Heavy and Light Chain Substitutions in an Antibody Fv Against a MerR Family Regulator

The target is a MerR family regulatory protein from Synechococcales; the chain shown may be only one domain of it. The binder is an antibody Fv, one heavy and one light variable domain. Residues are numbered sequentially along each chain as shown.

Target: MADDLLIPDDDEGCTVALEELLAASGLGHEEVIELVQFGVFRCAQHAPVWTFHVHTVSLARRAARLRDDFGLNVSGMALALTYLERIEALEGRLRELESQLPR

Starting design, heavy then light: VH: EVQLLESGGGLVQPGGSLRLSCAASGFIFSRYTMSWVRQAPGKGLEWVSAISGEDGSTYYADSVKGRFTISRDNSKNTLYLQMNSLRAEDTAVYYCAKDILPTVGLGFWGQGTLVTVSS VL: DIVMTQSPDSLAVSLGERATINCKSSQSLRYGSSTIQYLAWYQQKPGQPPKLLIYWAKYRLSGVPDRFSGSGSGTDFTLTISSLQAEDVAVYYCQQVLQYPSTFGQGTKVEIK

The predicted pose of the binder on its target:
């Protein structure tokens, strides 16, 4: 749980409001709340306005596609996003290691 | 699962001090706003104090400002309420509570700890 | 500070009948151009901590029965229990979550008539 950070903490210059996230992604607010509770999305804790890192827009669009394409509920979207990001991280590491190999 | 457990309540004389603790588990403690809410016997709920997750900002009800101090120790997953200059009207059950998210409400509550201020 | 006032202070309703609880804030619970109403409703049964029922004035938290509904906007809000059950005997509180210090209404006790 503590090692499953999907959203970097330190990109403070690039944030979007909740309403913008909903409009850009097609998620409902209930889905966003649950994805934050699962730890997939991270929002600012300052009331009353919620803001999200801009990268969350791309995650939210992926979540909406997973819901629409596969009929996933929110927990299924959370699980899928977690593993897709893990796969992308491993693929990035693999490309780095391959670039270090003799040809 | 979220679990919150208060401790440190008891009997104290007017003008005295007491420190309440709340042990938290089941979530990444440092990321969430934590609150204290109290309820005098037979009375309604009174919000007391909150401490914001990542920026550590603190907020107080007017009735306790200057006398109570909320703090947290993220390495111990523990929320604190230092209560000084206690008065009879501070007698209440004190609940530790966690927001679901800011502005959504207090989704998780402890069982409470009783503070009695009496001579 | 935003003052929250509930009415009535107590309410007796026959089993299966509608219960209606009102909550009024001293100022609007909207912010900016958002349509969100920053109000929560809680249920508290004897000897238990409060339980969150409704957030943003009208949305039920997961696991809350369909008979509970919230409505209202601005300064006037309502919690409705469409068909009161025995387990709904409790004290109900509204809370403004717009700004610090956050504030609760004084509570409304609901009983079976």
């Amino acid at each position: 749980m503590a090692d499953d950070l999907l959203i970097p903490d330190d990109d403070e210059g690039c944030t979007v409001a909740l309403e913008e996230l909903l409009a850009a992604s097609g998620l409902g607010h209930e889905e966003v709340i649950e994805l934050v509770q699962f730890g997939v999305f991270r929002c600012a804790q300052h009331a009353p306005v919620w803001t999200f890192h801009v990268h969350t827009v791309s995650l939210a669009r992926r979540a909406a596609r997973l819901r629409d394409d596969f009929g996933l509920n929110v927990s299924g979207m959370a699980l899928a996003l977690t593993y897709l990001e893990r796969i992308e991280a491993l693929e990035g590491r693999l490309r780095e290691l391959e670039s270090q190999l003799p040809r | 699962e979220v679990q919150l457990l208060e401790s440190g309540g008891g009997l104290v004389q007017p003008g005295g001090s007491l420190r309440l603790s709340c042990a938290a588990s089941g979530f990444i403690f440092s990321r969430y706003t934590m609150s204290w809410v109290r309820q005098a016997p037979g009375k309604g709920l009174e919000w007391v104090s909150a401490i914001s997750g990542e920026d550590g900002s603190t907020y107080y009800a007017d009735s306790v400002k200057g006398r109570f101090t909320i703090s947290r120790d993220n390495s111990k997953n523990t929320l604190y309420l230092q209560m000084n200059s206690l008065r009879a009207e501070d007698t209440a059950v004190y609940y530790c509570a966690k927001d679901i998210l800011p502005t959504v409400g207090l989704g998780f509550w402890g069982q409470g700890t009783l503070v009695t201020v009496s001579s | 500070d935003i003052v929250m006032t509930q009415s009535p202070d107590s309410l007796a309703v026959s089993l299966g009948e509608r219960a209606t609880i009102n909550c009024k804030s001293s100022q609007s619970l909207r912010y900016g151009s958002s349509t969100i109403q920053y109000l929560a409703w809680y249920q508290q049964k004897p000897g238990q901590p409060p339980k969150l029922l409704i957030y943003w004035a009208k949305y039920r938290l997961s696991g809350v029965p369909d008979r509970f509904s919230g409505s209202g906007s601005g300064t006037d809000f309502t919690l409705t229990i469409s068909s009161l059950q025995a387990e709904d005997v409790a004290v109900y509180y509204c809370q403004q979550v717009l700004q610090y210090p956050s504030t609760f209404g004084q509570g409304t006790k609901v009983e079976i008539k």

Every structure and every binding outcome here is computed by a model, not measured at the bench.

The starting design sits over a patch where target helices meet a short strand-loop-strand segment. In heavy CDR-H3, L101 reaches a greasy area formed by target I33, V36 and W50, V104 also packs against W50, and P102 and T103 cover Q45, A47 and P48. The light chain brings aromatic residues: Y31 and Y38 lie on target P48, while Y55, W56 and Y59 gather around target H29. Light S34 hydrogen-bonds to target E19. Heavy R31 hydrogen-bonds to Q45 through its backbone, although its positive charge lies near that of target R42. This is the first parent.

The first design carries one light substitution, Y to Q at position 38 in CDR-L1. Y38 packs against target P48 and hydrogen-bonds to its backbone. The substitution is predicted to weaken binding, and the parent stays. The model does not place Q38 reliably, so its new contacts cannot be read. A likely reason is the loss of the aromatic ring from P48.

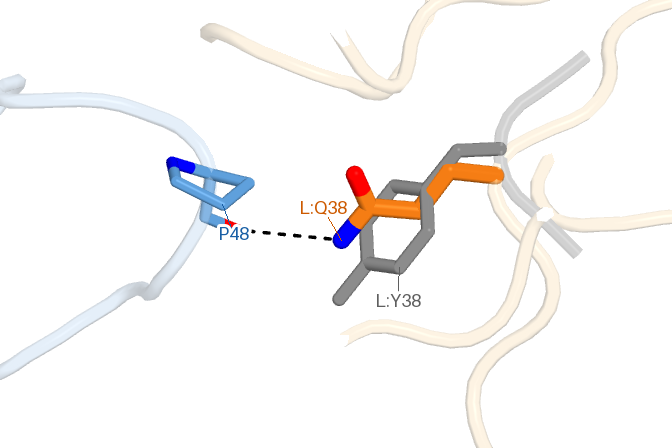
Light Y38Q near target P48, with the old side chain in gray, the new one in orange and the target's residues in blue. Here and below, any dashes link polar atoms that lie close in one sampled model; some don't hold up in repeat predictions, and the text doesn't count them.

The next design combines heavy T to A at position 33 with light I to T at 36 and V to T at 97. T33 makes only slight contact with target Q45, I36 only slight contact with E19, and V97 has no lasting contact. Predicted binding is essentially unchanged, and the parent is kept. None of the three new residues holds a steady contact, which fits positions at the margin of the interface.

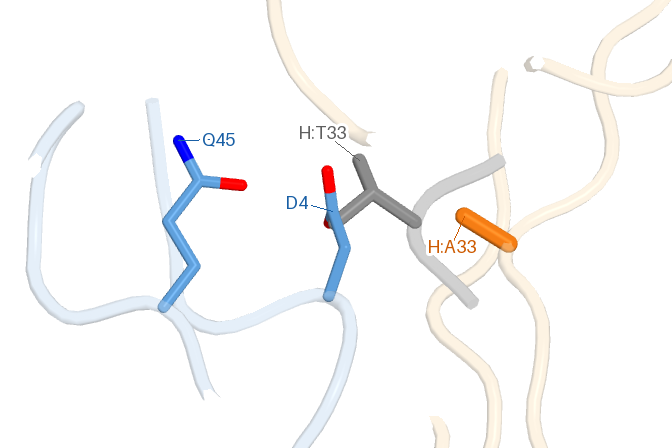
Heavy T33A, with target D4 and Q45 drawn.

Three heavy substitutions come together next: I to W at position 28, L to F at 101 and V to A at 104. I28 has no steady target contact, L101 packs on I33, V36 and W50, and V104 packs on W50. Predicted binding is weaker, so the parent remains. The new side chains have no dependable placement. Smaller A104 may cover W50 less well, but the three effects cannot be separated.

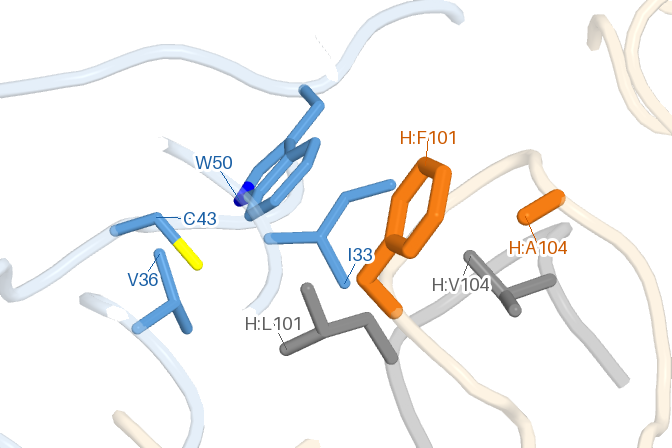
Heavy L101F and V104A, with target I33, V36, C43 and W50 drawn.

Another design changes heavy Y to F at position 32, light Y to L at 55 and light W to G at 56. Y32 grazes target V36 and Q45. Y55 hydrogen-bonds to H29 and packs on H29 and I33, while W56 packs on L18, H29 and W50. The set is predicted to weaken binding and is not carried forward. The pose is too uncertain to read new contacts, but losing two aromatic side chains beside H29 is a plausible shared cause.

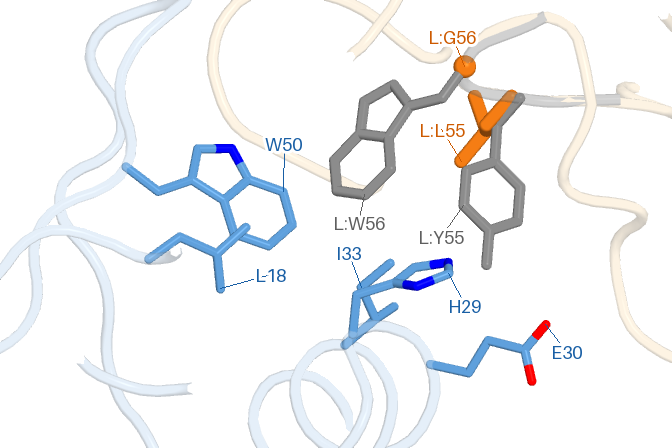
Light Y55L and W56G laid onto the earlier design's pose, with target L18, H29, E30, I33 and W50 drawn.

Now heavy L to F at position 101 returns, joined by heavy P to R at 102 and light Y to W at 59. L101 covers I33, V36 and W50; P102 packs on Q45 and hydrogen-bonds to W50 through its backbone; Y59 packs on H29. Weaker binding is predicted, leaving the parent in place. The new contacts are unresolved. R102 adds bulk and positive charge where P102 was compact and neutral, which may contribute, though no single substitution can be blamed.

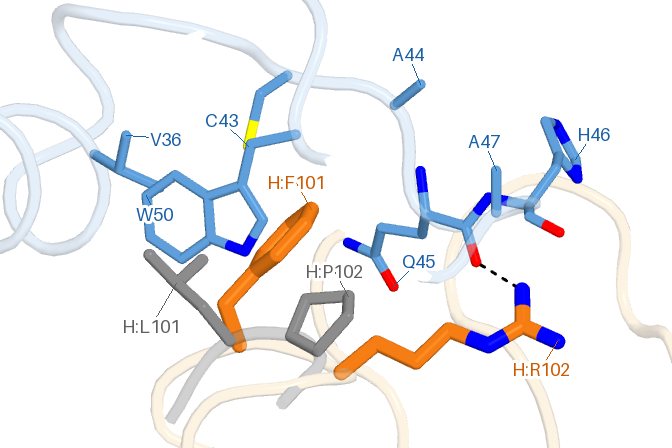
Heavy P102R and L101F, with target V36, C43, A44, Q45, H46, A47 and W50 drawn.

Position 38 of the light chain is revisited, this time with Y to R. The parent's Y38 still packs on P48 and hydrogen-bonds to that residue's backbone. The design is predicted to bind more weakly than the parent, which is retained. R38 has no trustworthy position in the model. Like Q38, it lacks an aromatic ring to lay against P48, a likely part of the problem.

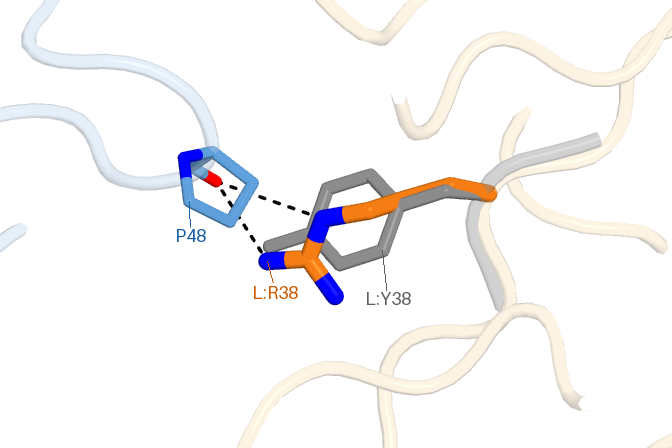
Light Y38R, with target P48 drawn.

The following design takes heavy P to T at position 102, heavy T to G at 103 and light L to Q at 61. P102 packs on Q45 and hydrogen-bonds to W50 through its backbone, T103 packs on A47 and P48, and L61 has no steady contact. This combination is predicted to strengthen binding, and all three substitutions pass into the new parent. The T102 backbone now hydrogen-bonds to both Q45 and W50, and T102 packs on Q45 and A47. G103 only skims P48, Q61 remains without steady contact, L101 gains packing on Q45, and I100 loses its packing on Q37. The extra backbone hydrogen bond may help, but the gain belongs to the set.

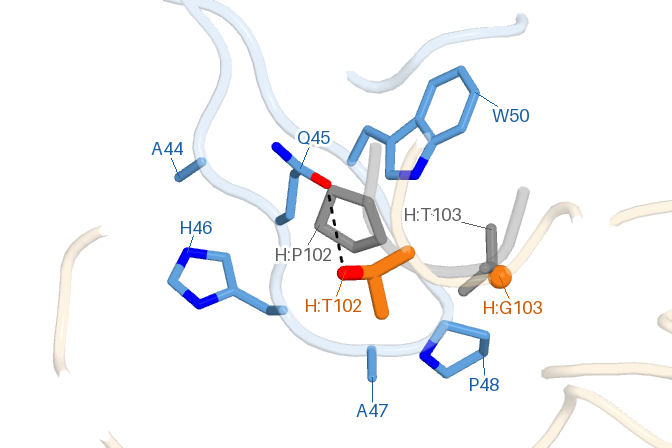
Heavy P102T and T103G, with target A44, Q45, H46, A47, P48 and W50 drawn.

On this parent, light Y to V at position 31 is tested alone. Y31 packs on target P48 and V49. Predicted binding is much weaker, and the substitution is dropped. The placement of V31 is unclear. V is greasy but smaller and not aromatic, so it probably covers P48 and V49 less completely.

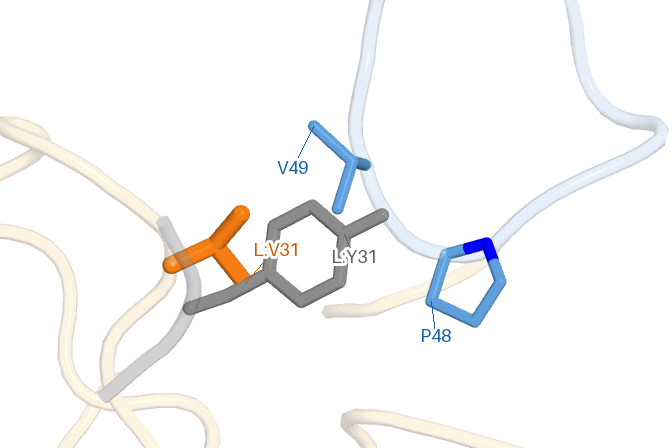
Light Y31V, with target P48 and V49 drawn.

A further design joins heavy R to M at position 31, light I to N at 36 and light Y to G at 55. R31 sits near the like charge of R42, I36 brushes L18 and E19, and Y55 both hydrogen-bonds to and packs on H29. The combination is predicted to weaken binding greatly, so the parent stands. No new contacts can be assigned with confidence. Removing the Y55 side chain may matter, but the design does not isolate it.

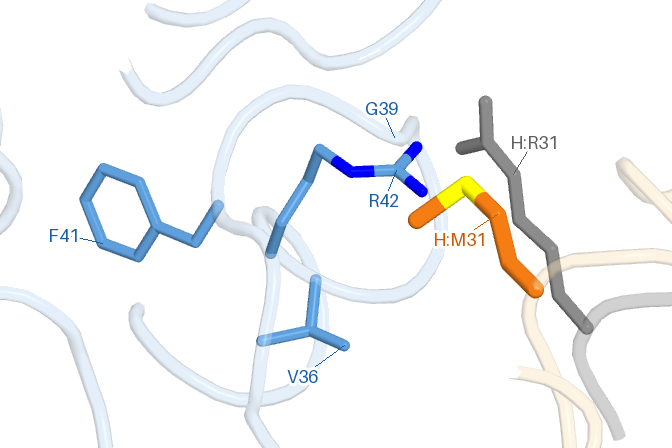
Heavy R31M, with target V36, G39, F41 and R42 drawn.

Light Y to K at position 55 is then tried by itself. The old residue again offers target H29 both a hydrogen bond and an aromatic surface. A large loss of predicted binding follows, and the parent is unchanged. K55 is not confidently placed. Its flexible, charged chain cannot replace the ring, which likely explains some of the loss.

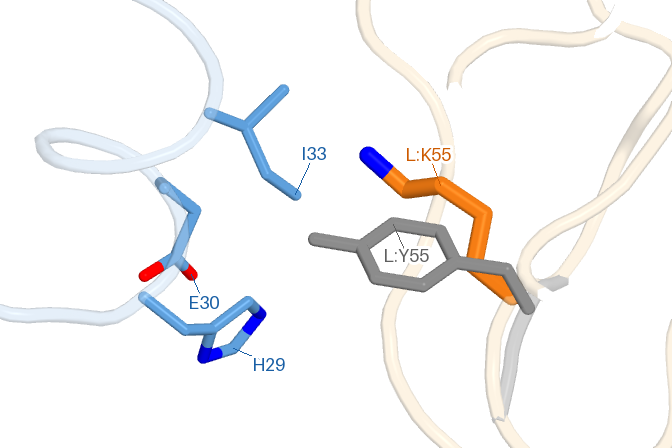
Light Y55K laid onto the earlier design's pose, with target H29, E30 and I33 drawn.

The next three substitutions are heavy E to V at position 54, heavy L to W at 101 and light V to M at 97. E54 lightly touches target C43, L101 packs on I33, V36, Q45 and W50, and V97 lightly touches P48. The design is predicted to bind far more weakly, and none of it is kept. The model gives no clear new contacts. W101 may be too large for the space L101 fills, but the grouping leaves that uncertain.

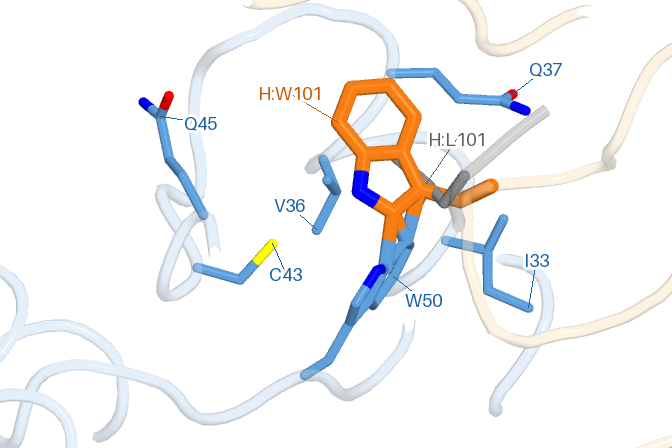
Heavy L101W, with target I33, V36, Q37, C43, Q45 and W50 drawn.

Heavy G to V at position 103 comes next, alone. G103 makes only light contact with P48. Predicted binding falls sharply, and G103 stays in the parent. V103 cannot be placed reliably. Size alone is not a safe explanation, because the similarly sized T occupied this position in the starting design; the contacts leave the cause open.

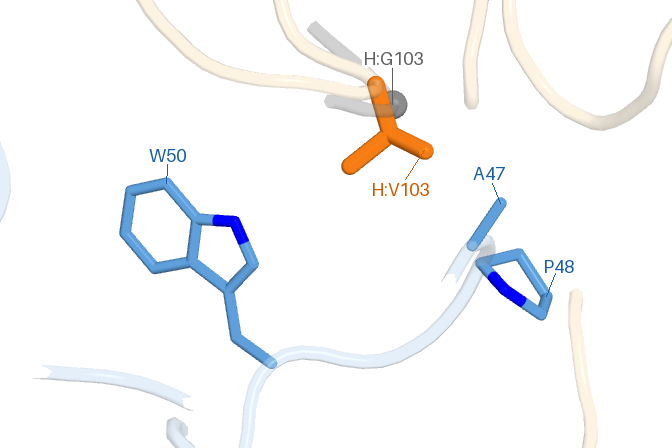
Heavy G103V, with target A47, P48 and W50 drawn.

One position along, heavy V to I at 104 is examined. V104 packs on target W50. The substitution is predicted to strengthen binding, and I104 joins the parent. It keeps the W50 contact and adds packing on I33. The larger greasy side chain probably buries more of this apolar area.

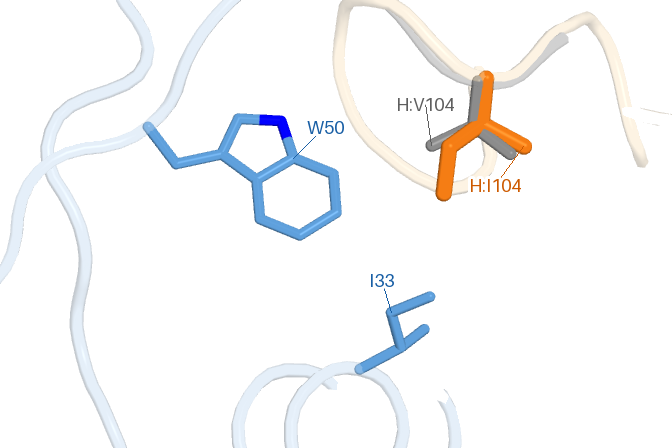
Heavy V104I, with target I33 and W50 drawn.

Light Y to N at position 59 follows. Y59 packs its ring on target H29. Much weaker binding is predicted, so Y59 remains. N59 forms a hydrogen bond to H29, yet the aromatic packing disappears, as does heavy T102 packing on Q45 and light Y100 packing on A47. Here one polar contact apparently does not repay the lost packing.

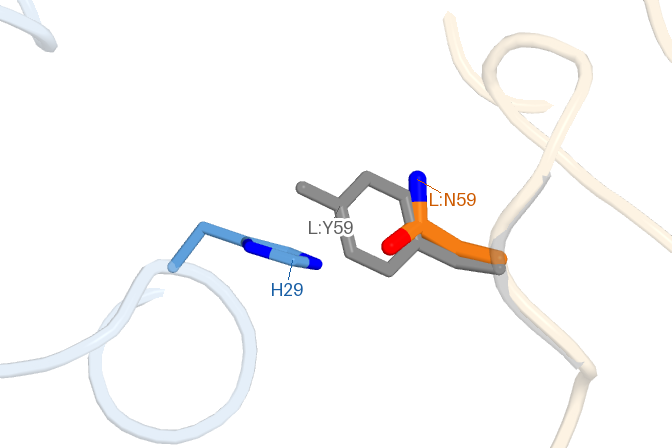
Light Y59N, with the old binder laid onto the new pose and target H29 drawn.

Heavy G to D at position 107 lies near the end of CDR-H3, and G107 has no steady target contact. The design is predicted to weaken binding by a large margin and is set aside. D107 does not touch the target either. Heavy Y32, I100 and L101 gain contacts with Q37, while the R31 backbone loses its hydrogen bond to Q45, and heavy T102 and light Y100 lose their packing on A47. The added bulk and charge may disturb the loop indirectly.

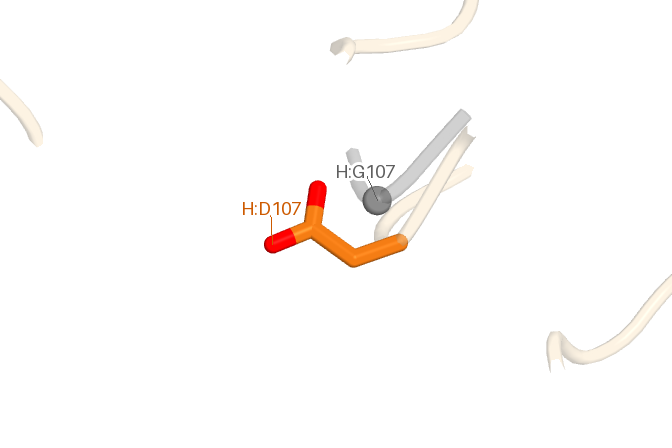
Heavy G107D, with no target residue close enough to be drawn.

Heavy position 33 returns with T to D. In this parent, T33 has no steady target contact. Predicted binding is stronger, and D33 is carried forward. D33 itself still touches nothing on the target, but heavy E54 gains a hydrogen bond to the backbone of Q45 and packing on H46, and T102 gains packing on P48. These gains may account for the improvement, though the contacts do not show how D33 brings them about.

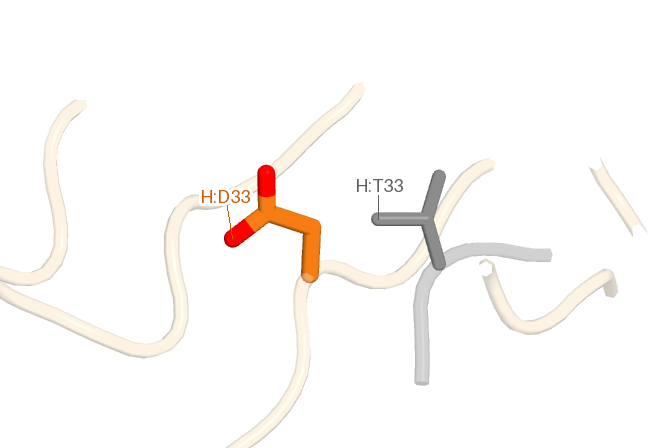
Heavy T33D, with no target residue close enough to be drawn.

The last design combines heavy L to M at position 101 with light Y to N at 31 and light Y to W at 38. L101 packs on I33, V36, Q45 and W50, Y31 on P48 and V49, and Y38 on P48. Predicted binding is far weaker, and the parent is retained. M101 keeps all four of its neighbors and W38 keeps P48, but N31 loses V49. Elsewhere, the R31 backbone hydrogen bond to Q45 goes, as do T102 packing on P48 and Y100 packing on A47, while T102 gains a hydrogen bond to Q45 and L98 packs on P48. Smaller, polar N31 may contribute, but the cause cannot be isolated.

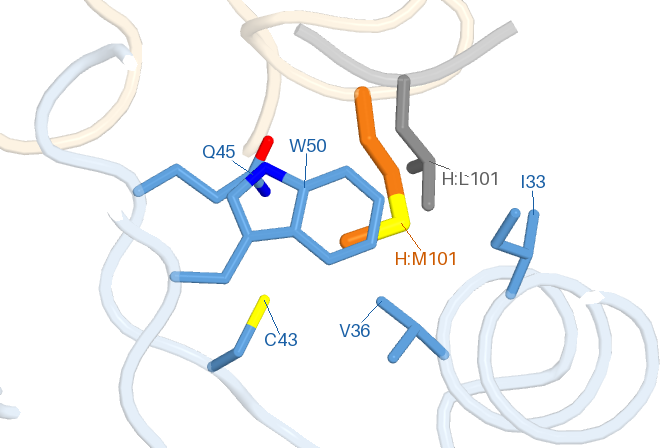
Heavy L101M, with target I33, V36, C43, Q45 and W50 drawn.

The best design overall is therefore the parent carrying heavy T33D, P102T, T103G and V104I with light L61Q. Its predicted binding is much stronger than that of the starting design.

Final design, heavy then light: VH: EVQLLESGGGLVQPGGSLRLSCAASGFIFSRYDMSWVRQAPGKGLEWVSAISGEDGSTYYADSVKGRFTISRDNSKNTLYLQMNSLRAEDTAVYYCAKDILTGIGLGFWGQGTLVTVSS VL: DIVMTQSPDSLAVSLGERATINCKSSQSLRYGSSTIQYLAWYQQKPGQPPKLLIYWAKYRQSGVPDRFSGSGSGTDFTLTISSLQAEDVAVYYCQQVLQYPSTFGQGTKVEIK

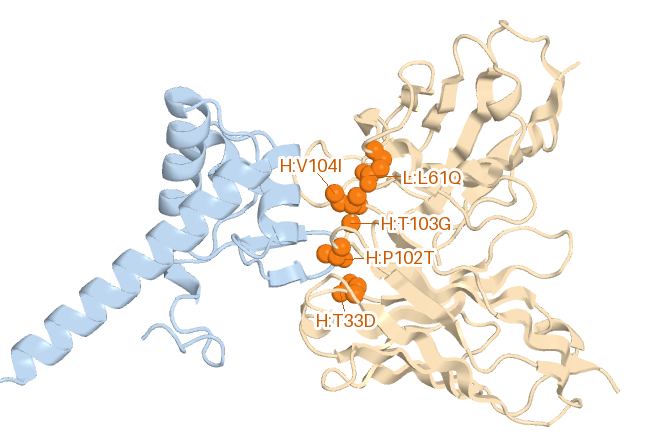
The whole final complex, with the target in pale blue, the binder in pale orange and the side chains that differ from the start as orange spheres.

For this target, the predictions favor a light chain that presents aromatic residues. Y31 suits P48 and V49, and Y38 suits P48; V at 31 and Q or R at 38 are each disfavored alone. Around H29, Y55 and Y59 should stay aromatic, since K at 55 and N at 59 are each predicted to cost binding. W56 appears useful beside L18, H29 and W50, but its replacement by G was tested only in company.

In the heavy chain, the apolar area around I33 and W50 favors a greasy side chain at 104, with I preferred over V. L101 fills the neighboring space; F, W and M all appear in weaker designs, but always with other substitutions, so caution is enough there. T102 and G103 work well as part of a set, and V at 103 is best avoided. Away from direct contact, D at 33 is favored and D at 107 is not, so a residue need not touch the target to matter. The broad lesson is to keep the aromatic cover over P48 and H29, fill the I33 and W50 area with well-fitting greasy side chains, and avoid exchanging either for small polar or charged ones.